The starting design is an antibody Fv modelled against a PadR N-terminal domain-containing transcription regulator from Cytophagales. Its two chains sit across one target helix and the neighboring strands and loop.

Target sequence: MKKLKLGAFEELVLLTTGVLQDNAYGVTIKLELEEQLNKSISLGALYSALQRLEEKGWVNSRIGGITEKQGGRRKQYFDITKEGMSILDEVRAMRNSLFDRLPQAKINLIKP

Starting design: VH: EVTLKESGPALVKPTQTLTLTCTFSGFSLSTGGKKVGWIRQPPGKALEWLANISYNDQKFYNPSLKNRLTISKDTSKNQVVLTMTNMDPVDTATYYCARIVIGTARVWGQGTMVTVSS VL: DIQMTQSPSSLSASVGDRVTITCLASEDIEFRLAWYQQKPGKAPKLLIYAADDLESGVPSRFSGSGSGTDYTLTISSLQPEDFATYYCQQFNVFPFTFGGGTKVEIK

A model of the two together, with the target as the first chain:
């Protein structure tokens, strides 16, 4: 049930936020997503997704901490929450369960 | 769902301390990402953001008022309390609490009018 | 603090007119702008998030646009129930700040 409330773009945003750790803010999330997807992402679309994620309790927005560039700019940073990690794990488990049931002759392994 | 309601005095004398309570339902401040904020509006004037408190007790105050404001929460009671010291007639306003999502007030209480006069 | 300049401060228009309200930020706010509608005696209501994303239940005659420092709220065909004051608000940098408001009156 919960996995059906997590849209595909929202999942990518949530994962990217988690990957960026304490350096996740609008521009860094946008750039990371664009690199992964090889396409342009508008800041507007990104913030709409982040809004839905915070509404669900899966991200937390915070105003920049002590190490914020010289305190003059209190940017909004984003953290994945405990609940956000949990929903990602549930969606991954469900997806892997279905993937493992595919009638597939070959699956190529992708290595870094 | 989500509802919020402000409570507190309608009249405060200059120099007194105002205490406002926001009681909410439909969400909990024990859940990640959840936030409550306070915003005020003087009669016929624009809105002014006062303070936020997050589920993890992170607090932010409008710098122009931070020496006068204190925000706290009681998660078990679904309450947030705002205290504002040294009230002045210019602080006469409707005070709102709201559920905050990424710097915006998505759900508002009905507001409570606070008049500051002798 | 980021200053939000809203114009016009008031306007009167007929039902069916296209109404445009502008909001100018003192610096680039990168789409972190919201629009609120407030009817007399009521709390504000969030209409548009992140410059152009309509909140659920908001009529499609409302739209938002803009980038950088310049943002616009448009009502494509004004209805009698759209009598209200409209506020923009930036959420880029704390403290979050509001425009001075635009009062829309129906002729």
């Amino acid at each position: 049930m919960k996995k059906l409330k997590l849209g595909a773009f929202e999942e990518l945003v949530l994962l990217t936020t988690g990957v960026l750790q304490d350096n996740a803010y609008g521009v860094t999330i946008k750039l990371e997503l664009e690199e992964q997807l090889n396409k342009s992402i508008s800041l507007g679309a990104l913030y709409s997704a982040l809004q839905r994620l915070e509404e669900k309790g899966w991200v937390n927005s915070r105003i920049g901490g002590i190490t914020e560039k010289q305190g003059g700019r209190r940017k909004q940073y984003f953290d994945i929450t405990k609940e956000g990690m949990s929903i990602l794990d549930e969606v991954r488990a469900m997806r892997n369960s279905l993937f493992d049931r595919l009638p597939q002759a070959k699956i190529n392994l992708i290595k870094p | 769902e989500v509802t919020l309601k402000e409570s507190g005095p309608a009249l405060v004398k200059p120099t007194q301390t105002l205490t406002l309570t926001c009681t909410f339902s439909g969400f909990s401040l024990s859940t990640g990402g959840k936030k409550v904020g306070w915003i005020r509006q003087p009669p016929g004037k624009a809105l002014e953001w006062l303070a936020n408190i997050s589920y993890n007790d992170q607090k932010f105050y409008n710098p122009s008022l931070k020496n006068r404001l204190t925000i706290s929460k009681d998660t078990s009671k679904n309450q947030v309390v705002l205290t504002m010291t040294n009230m002045d007639p210019v602080d006469t306003a409707t005070y709102y609490c709201a559920r905050i999502v990424i710097g915006t007030a998505r759900v508002w209480g009905q507001g409570t009018m606070v008049t500051v006069s002798s | 603090d980021i200053q939000m300049t809203q114009s016009p401060s008031s306007l009167s228009a007929s039902v069916g007119d296209r109404v445009t309200i502008t909001c100018l930020a003192s610096e680039d706010i990168e789409f972190r702008l919201a629009w609120y509608q407030q009817k007399p005696g009521k709390a504000p209501k969030l209409l548009i998030y992140a410059a152009d994303d309509l909140e659920s239940g908001v009529p499609s005659r409302f739209s938002g646009s803009g980038s950088g420092t310049d943002y616009t709220l448009t009502i494509s065909s004004l209805q009698p129930e759209d009598f209200a004051t409209y506020y923009c608000q930036q959420f880029n940098v704390f403290p979050f700040t509001f425009g001075g408001g635009t009062k829309v009156e129906i002729k």

All structures and effects here are computational, with each outcome decided by prediction rather than by an assay. Binder residues carry H: or L: for the heavy or light chain and are numbered sequentially; target residues have no prefix.

At the center, H:Ile102 lies against Tyr47, Leu50, Gln51, Glu54, Ser61 and Phe78. Beside it, H:Lys35 pairs with Glu54, and H:Arg99 and H:Arg106 with Glu55. The light chain covers Leu43 and Tyr47 and reaches the loop at Arg73.

The first mutant combines H:Gly33Phe in CDR-H1 with H:Phe60Thr in CDR-H2 and is predicted to bind far worse. Originally H:Gly33 grazes Glu54, Val59, Asn60 and Thr81, while H:Phe60 rests on Ile63. The mutant cannot be placed reliably. Crowding by the new ring or loss of the old one could be responsible.

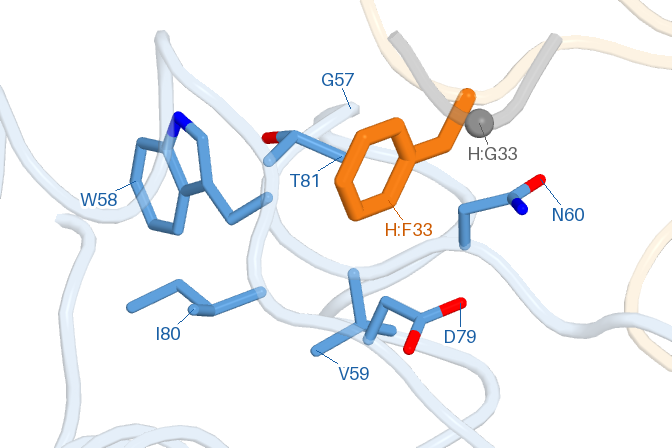
H:Gly33Phe is overlaid on the earlier pose near Val59, Asn60 and Thr81, with the old residue gray, the new orange and the target's residues blue. Here and below, any dashes link polar atoms that lie close in one sampled model; the description keeps to bonds found in a majority of the models.

H:Gly33Thr with H:Arg106Leu, in CDR-H3, greatly underperforms the starting design in silico. No dependable complex emerges. Leucine cannot keep the salt bridge to Glu55, and branched threonine may not fit where glycine does, but the two effects cannot be separated.

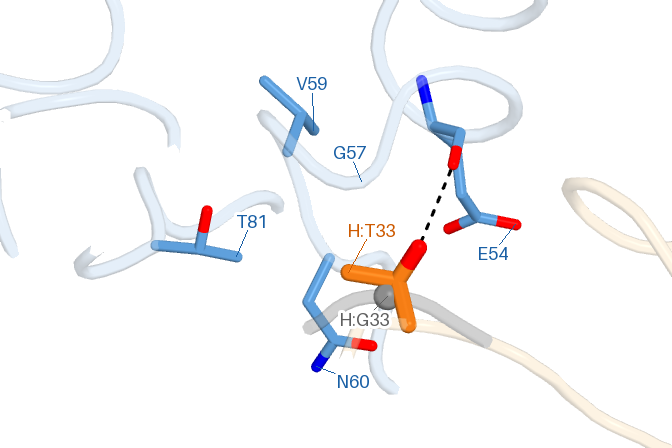
H:Gly33Thr is shown with Glu54, Val59, Asn60 and Thr81.

The pair H:Phe60Leu and H:Ile102Met is predicted to bind better. The leucine only brushes Ile63. In CDR-H3, methionine keeps the packing against Tyr47, Leu50, Gln51 and Phe78 and the backbone hydrogen bond to Glu54, but no longer packs against Glu54 or Ser61. H:Lys35 also loses a bond to Ser61, and L:Phe91 its contacts with Tyr47 and Gln76. These losses do not explain the gain, though a flexible, unbranched side chain may settle more comfortably into this largely nonpolar patch. Both mutations enter the working design.

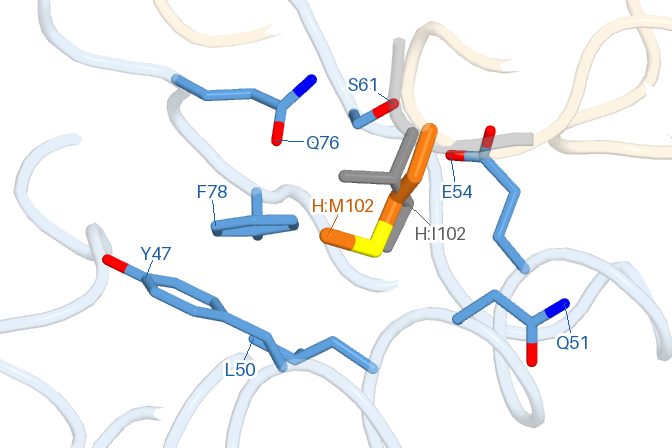
H:Ile102Met is shown among Tyr47, Leu50, Gln51 and Phe78.

On that background, H:Gly32Tyr plus H:Arg106Tyr is computed to be strongly unfavorable. In the working design, the backbone of H:Gly32 in CDR-H1 hydrogen-bonds to Glu83, and H:Arg106 lies against Glu55 in a salt bridge. The mutant's placement is uncertain; added bulk at one site and lost charge at the other are both plausible causes.

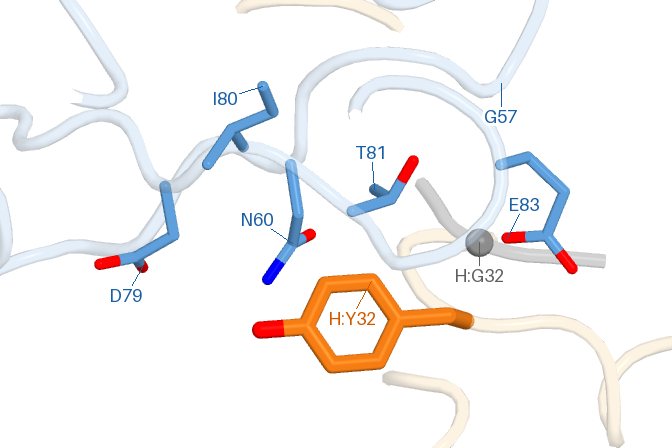
H:Gly32Tyr appears with Gly57, Thr81 and Glu83.

Together, H:Gly32Asn and H:Gln58Lys are predicted to be very harmful. H:Gln58, in CDR-H2, only skims Asn60 and Arg62, and the mutant yields no trustworthy structure for comparison. Lysine might be repelled by Arg62, or asparagine might disturb the backbone's approach to Glu83.

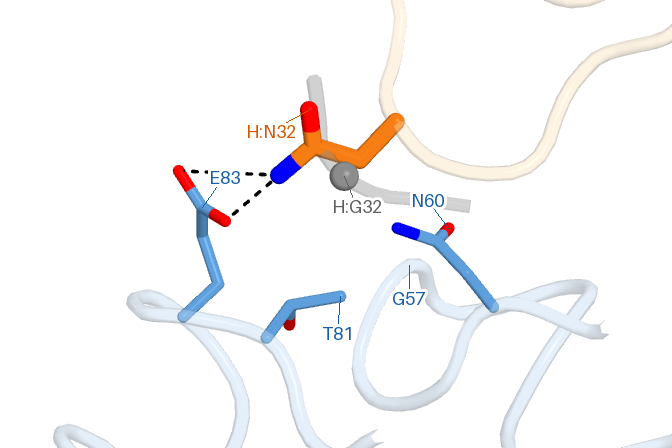
H:Gly32Asn appears with Asn60, Thr81 and Glu83.

L:Val93Ser, in CDR-L3, leaves predicted binding about the same. Valine and serine each make only glancing contact with Arg74, so polarity seems to matter little here. The working design keeps valine.

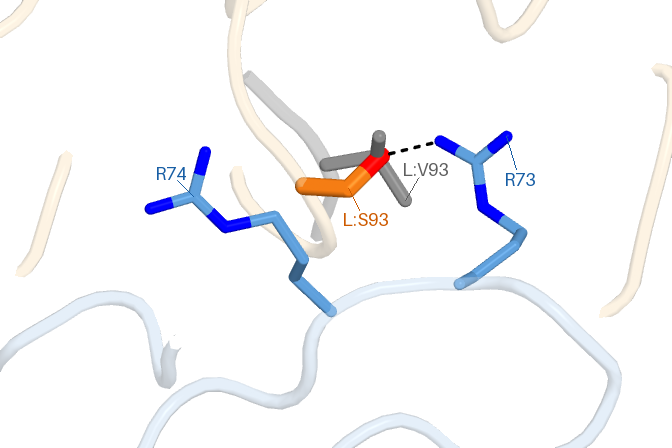
L:Val93Ser is drawn beside Arg73 and Arg74.

With H:Lys35Arg alone, the design is predicted to bind far worse. This CDR-H1 lysine ties together three partners: Glu54 by a salt bridge, and Asn60 and the Ser61 backbone by hydrogen bonds. Arginine preserves the charge, yet no convincing binding mode remains. The site probably suits a compact ammonium group better than a longer side chain ending in a broad, flat guanidinium.

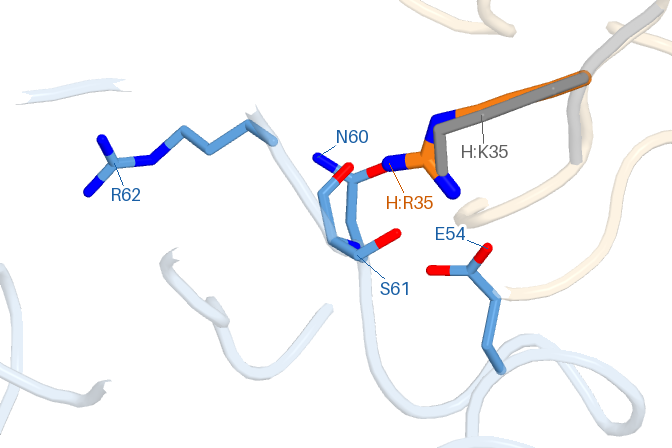
H:Lys35Arg is overlaid on the earlier pose with Glu54, Asn60 and Ser61.

L:Arg32Leu, in CDR-L1, outperforms the working design in silico. Arginine both lies against Tyr47 and hydrogen-bonds to it; leucine keeps only the packing. Elsewhere, the bonds from H:Lys35 to Ser61 and from the L:Phe91 backbone to Gln76 return. Leucine may cover the aromatic ring without the cost of partly burying a charge. It is carried forward.

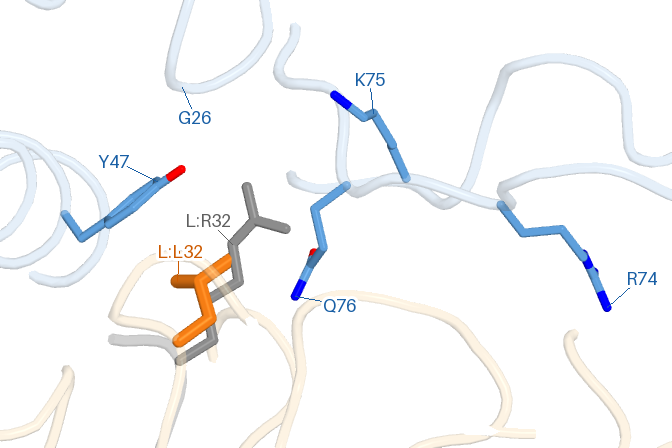
L:Arg32Leu is shown with Tyr47, Lys75 and Gln76.

Adding L:Ala50Thr in CDR-L2 and L:Phe91Tyr in CDR-L3 is computed to be favorable. Threonine packs against Tyr47 and Ser48, which alanine scarcely reaches. Tyrosine retains the backbone bond to Gln76 and adds packing and a hydrogen bond with Gln51. H:Thr104 now bonds to Gln51 too, and L:Glu30 gains contacts with Leu43 and Tyr47. Both modest enlargements appear to improve the fit around the helix, although neither can be credited alone. The working design takes both.

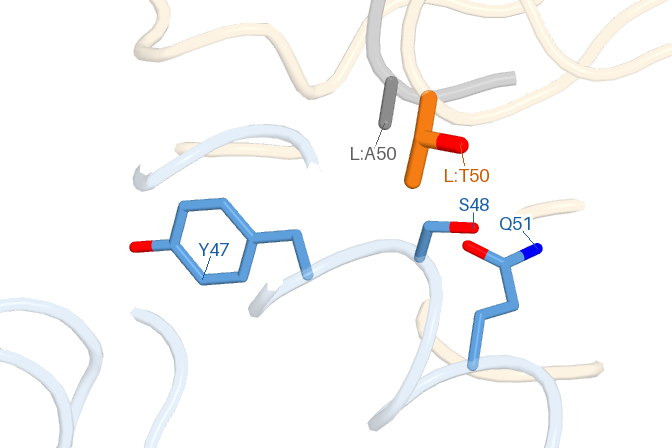
L:Ala50Thr is shown with Tyr47, Ser48 and Gln51.

L:Glu27Leu, in CDR-L1, is predicted to be harmless but no help. The salt bridge to Arg73 gives way to packing against the same residue, and L:Phe94 stops packing against Arg74. The ion pair seems replaceable, perhaps because water competes for it. Glutamate stays.

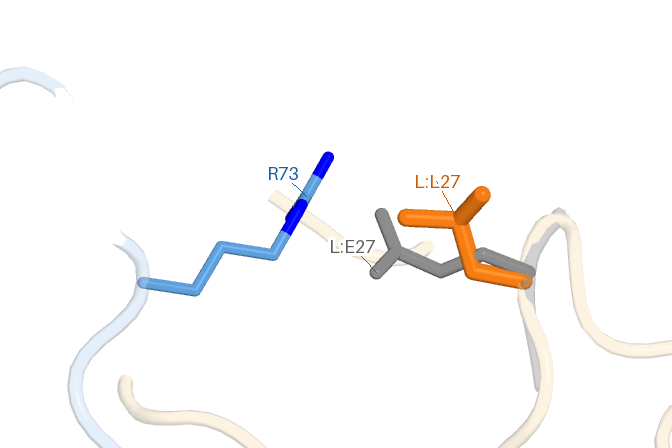
L:Glu27Leu is drawn beside Arg73.

The mutant carrying H:Val101Tyr and L:Phe94Leu underperforms severely in silico. In CDR-H3, H:Val101 fits against Gln51, Glu54 and Glu55; in CDR-L3, L:Phe94 contacts Ile63 and Arg74 and shares a backbone hydrogen bond with the latter. The mutant has no well-defined orientation. Tyrosine may be too large for the space against the helix, or leucine too small to replace the ring.

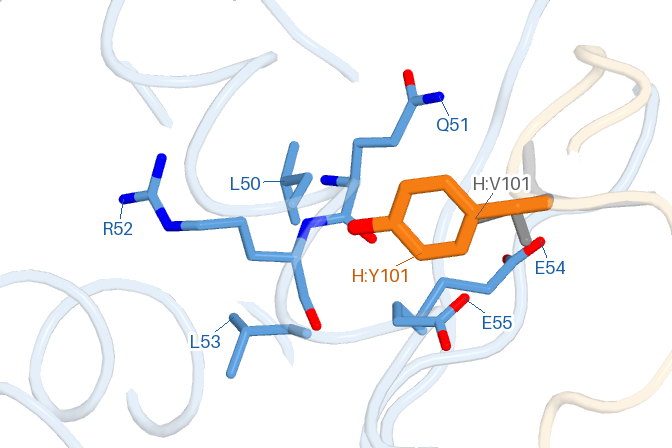
H:Val101Tyr is overlaid on the earlier pose with Gln51, Glu54 and Glu55.

L:Tyr91Leu with L:Val93Leu is computed to be roughly neutral. L:Leu91 gives up Gln51 but keeps the backbone bond to Gln76, while L:Leu93 touches Lys75 as well as Arg73. Among other adjustments, L:Asn92 gains a bond to Lys75 and H:Arg106 loses its salt bridge to Glu55. Gains along the loop may offset losses on the helix. Neither mutation is retained.

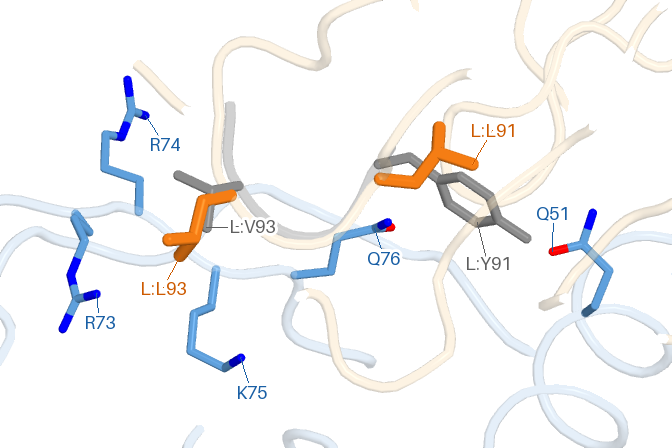
L:Tyr91Leu and L:Val93Leu appear with Gln51, Arg73, Lys75 and Gln76.

By itself, H:Gly32His is predicted to be very harmful. Histidine packs against Thr81 and Glu83 and hydrogen-bonds to Glu83, in place of glycine's backbone bond. However, H:Lys35 loses Asn60 and H:Met102 loses Leu50. Making room for a side chain here may loosen more valuable contacts, an interpretation that also fits the tyrosine and asparagine mutants.

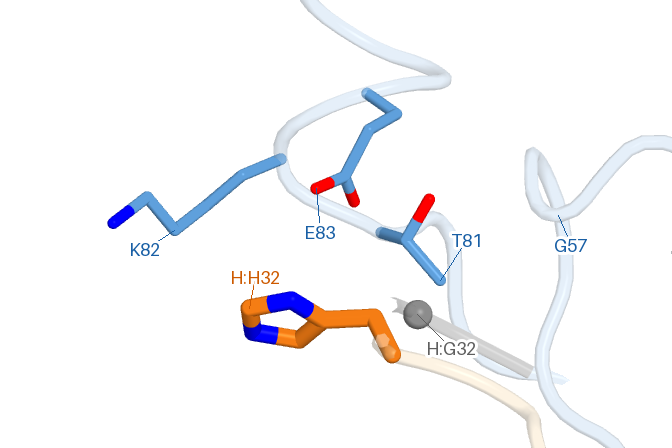
H:Gly32His appears with Thr81, Lys82 and Glu83.

L:Glu30Asp, in CDR-L1, performs about as well as the working design in silico. The shorter acid still meets Leu43 but loses the hydrogen bond to Tyr47 and the salt bridge to Lys75, suggesting that these add little net stability. The mutation is not adopted.

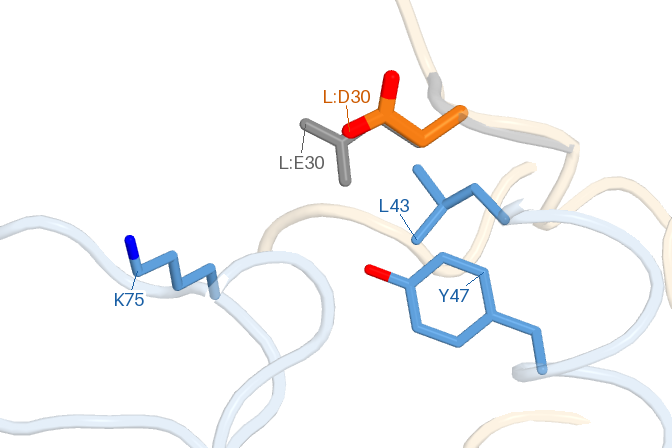
L:Glu30Asp is drawn with Leu43, Tyr47 and Lys75.

Combining H:Val101Arg with the framework mutation L:Tyr49Thr is computed to be strongly unfavorable. Arginine packs against Gln51 and hydrogen-bonds to it but gives up valine's contacts with Glu54 and Glu55. Threonine, unlike the tyrosine that rests on Gln51, makes no consistent contact. The binder shifts, and although H:Lys35 finds Gln76 and H:Tyr55 finds Glu54, CDR-H1 loses its links to Glu83, Glu55 and Glu54. The new bonds apparently cannot compensate.

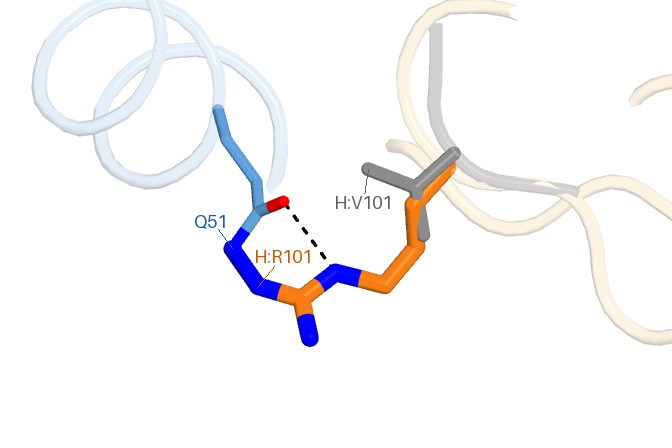
H:Val101Arg is shown beside Gln51, with the earlier binder overlaid on the new pose.

The best design overall carries H:Phe60Leu, H:Ile102Met, L:Arg32Leu, L:Ala50Thr and L:Phe91Tyr, and is predicted to bind far better than the starting design.

Final design: VH: EVTLKESGPALVKPTQTLTLTCTFSGFSLSTGGKKVGWIRQPPGKALEWLANISYNDQKLYNPSLKNRLTISKDTSKNQVVLTMTNMDPVDTATYYCARIVMGTARVWGQGTMVTVSS VL: DIQMTQSPSSLSASVGDRVTITCLASEDIEFLLAWYQQKPGKAPKLLIYTADDLESGVPSRFSGSGSGTDYTLTISSLQPEDFATYYCQQYNVFPFTFGGGTKVEIK

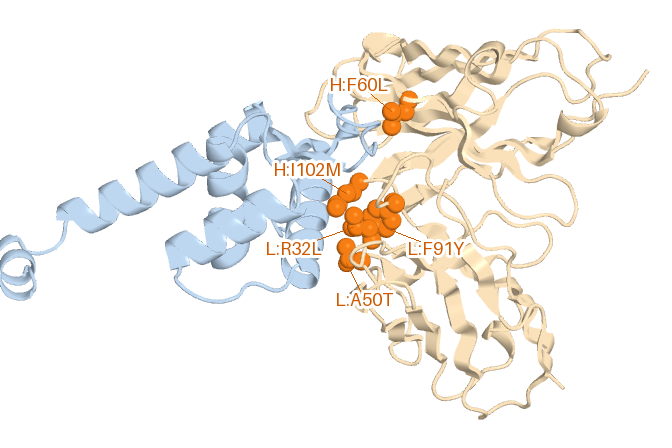
The whole final complex shows the target in pale blue, the binder in pale orange and the mutated side chains as orange spheres.

For this target, the predictions favor uncharged, closely fitting side chains around Tyr47, Leu50, Gln51 and Phe78. L:Leu32 against Tyr47 is the one gain isolated by a single mutation. Flexible H:Met102 at the center is favored in combination with H:Leu60 near Ile63, as is the hydroxyl-bearing pair L:Thr50 and L:Tyr91 along the helix. At the acidic Glu54 and Glu55, the favored designs present positive charge, specifically lysine at H:35, alongside H:Arg99 and H:Arg106, whose individual contributions are untested.

The predictions argue against a side chain at H:Gly32 and against arginine at H:35. On the weaker evidence of double mutants, they also discourage enlarging H:Gly33 or H:Val101 and removing the rings of L:Tyr49 or L:Phe94. Positions L:27, L:30 and L:93 tolerate the substitutions tried. Overall, the favored binder preserves the close fit of CDR-H1 and the backbone bonds to Glu83 and Gln76 while improving its coverage of the helix.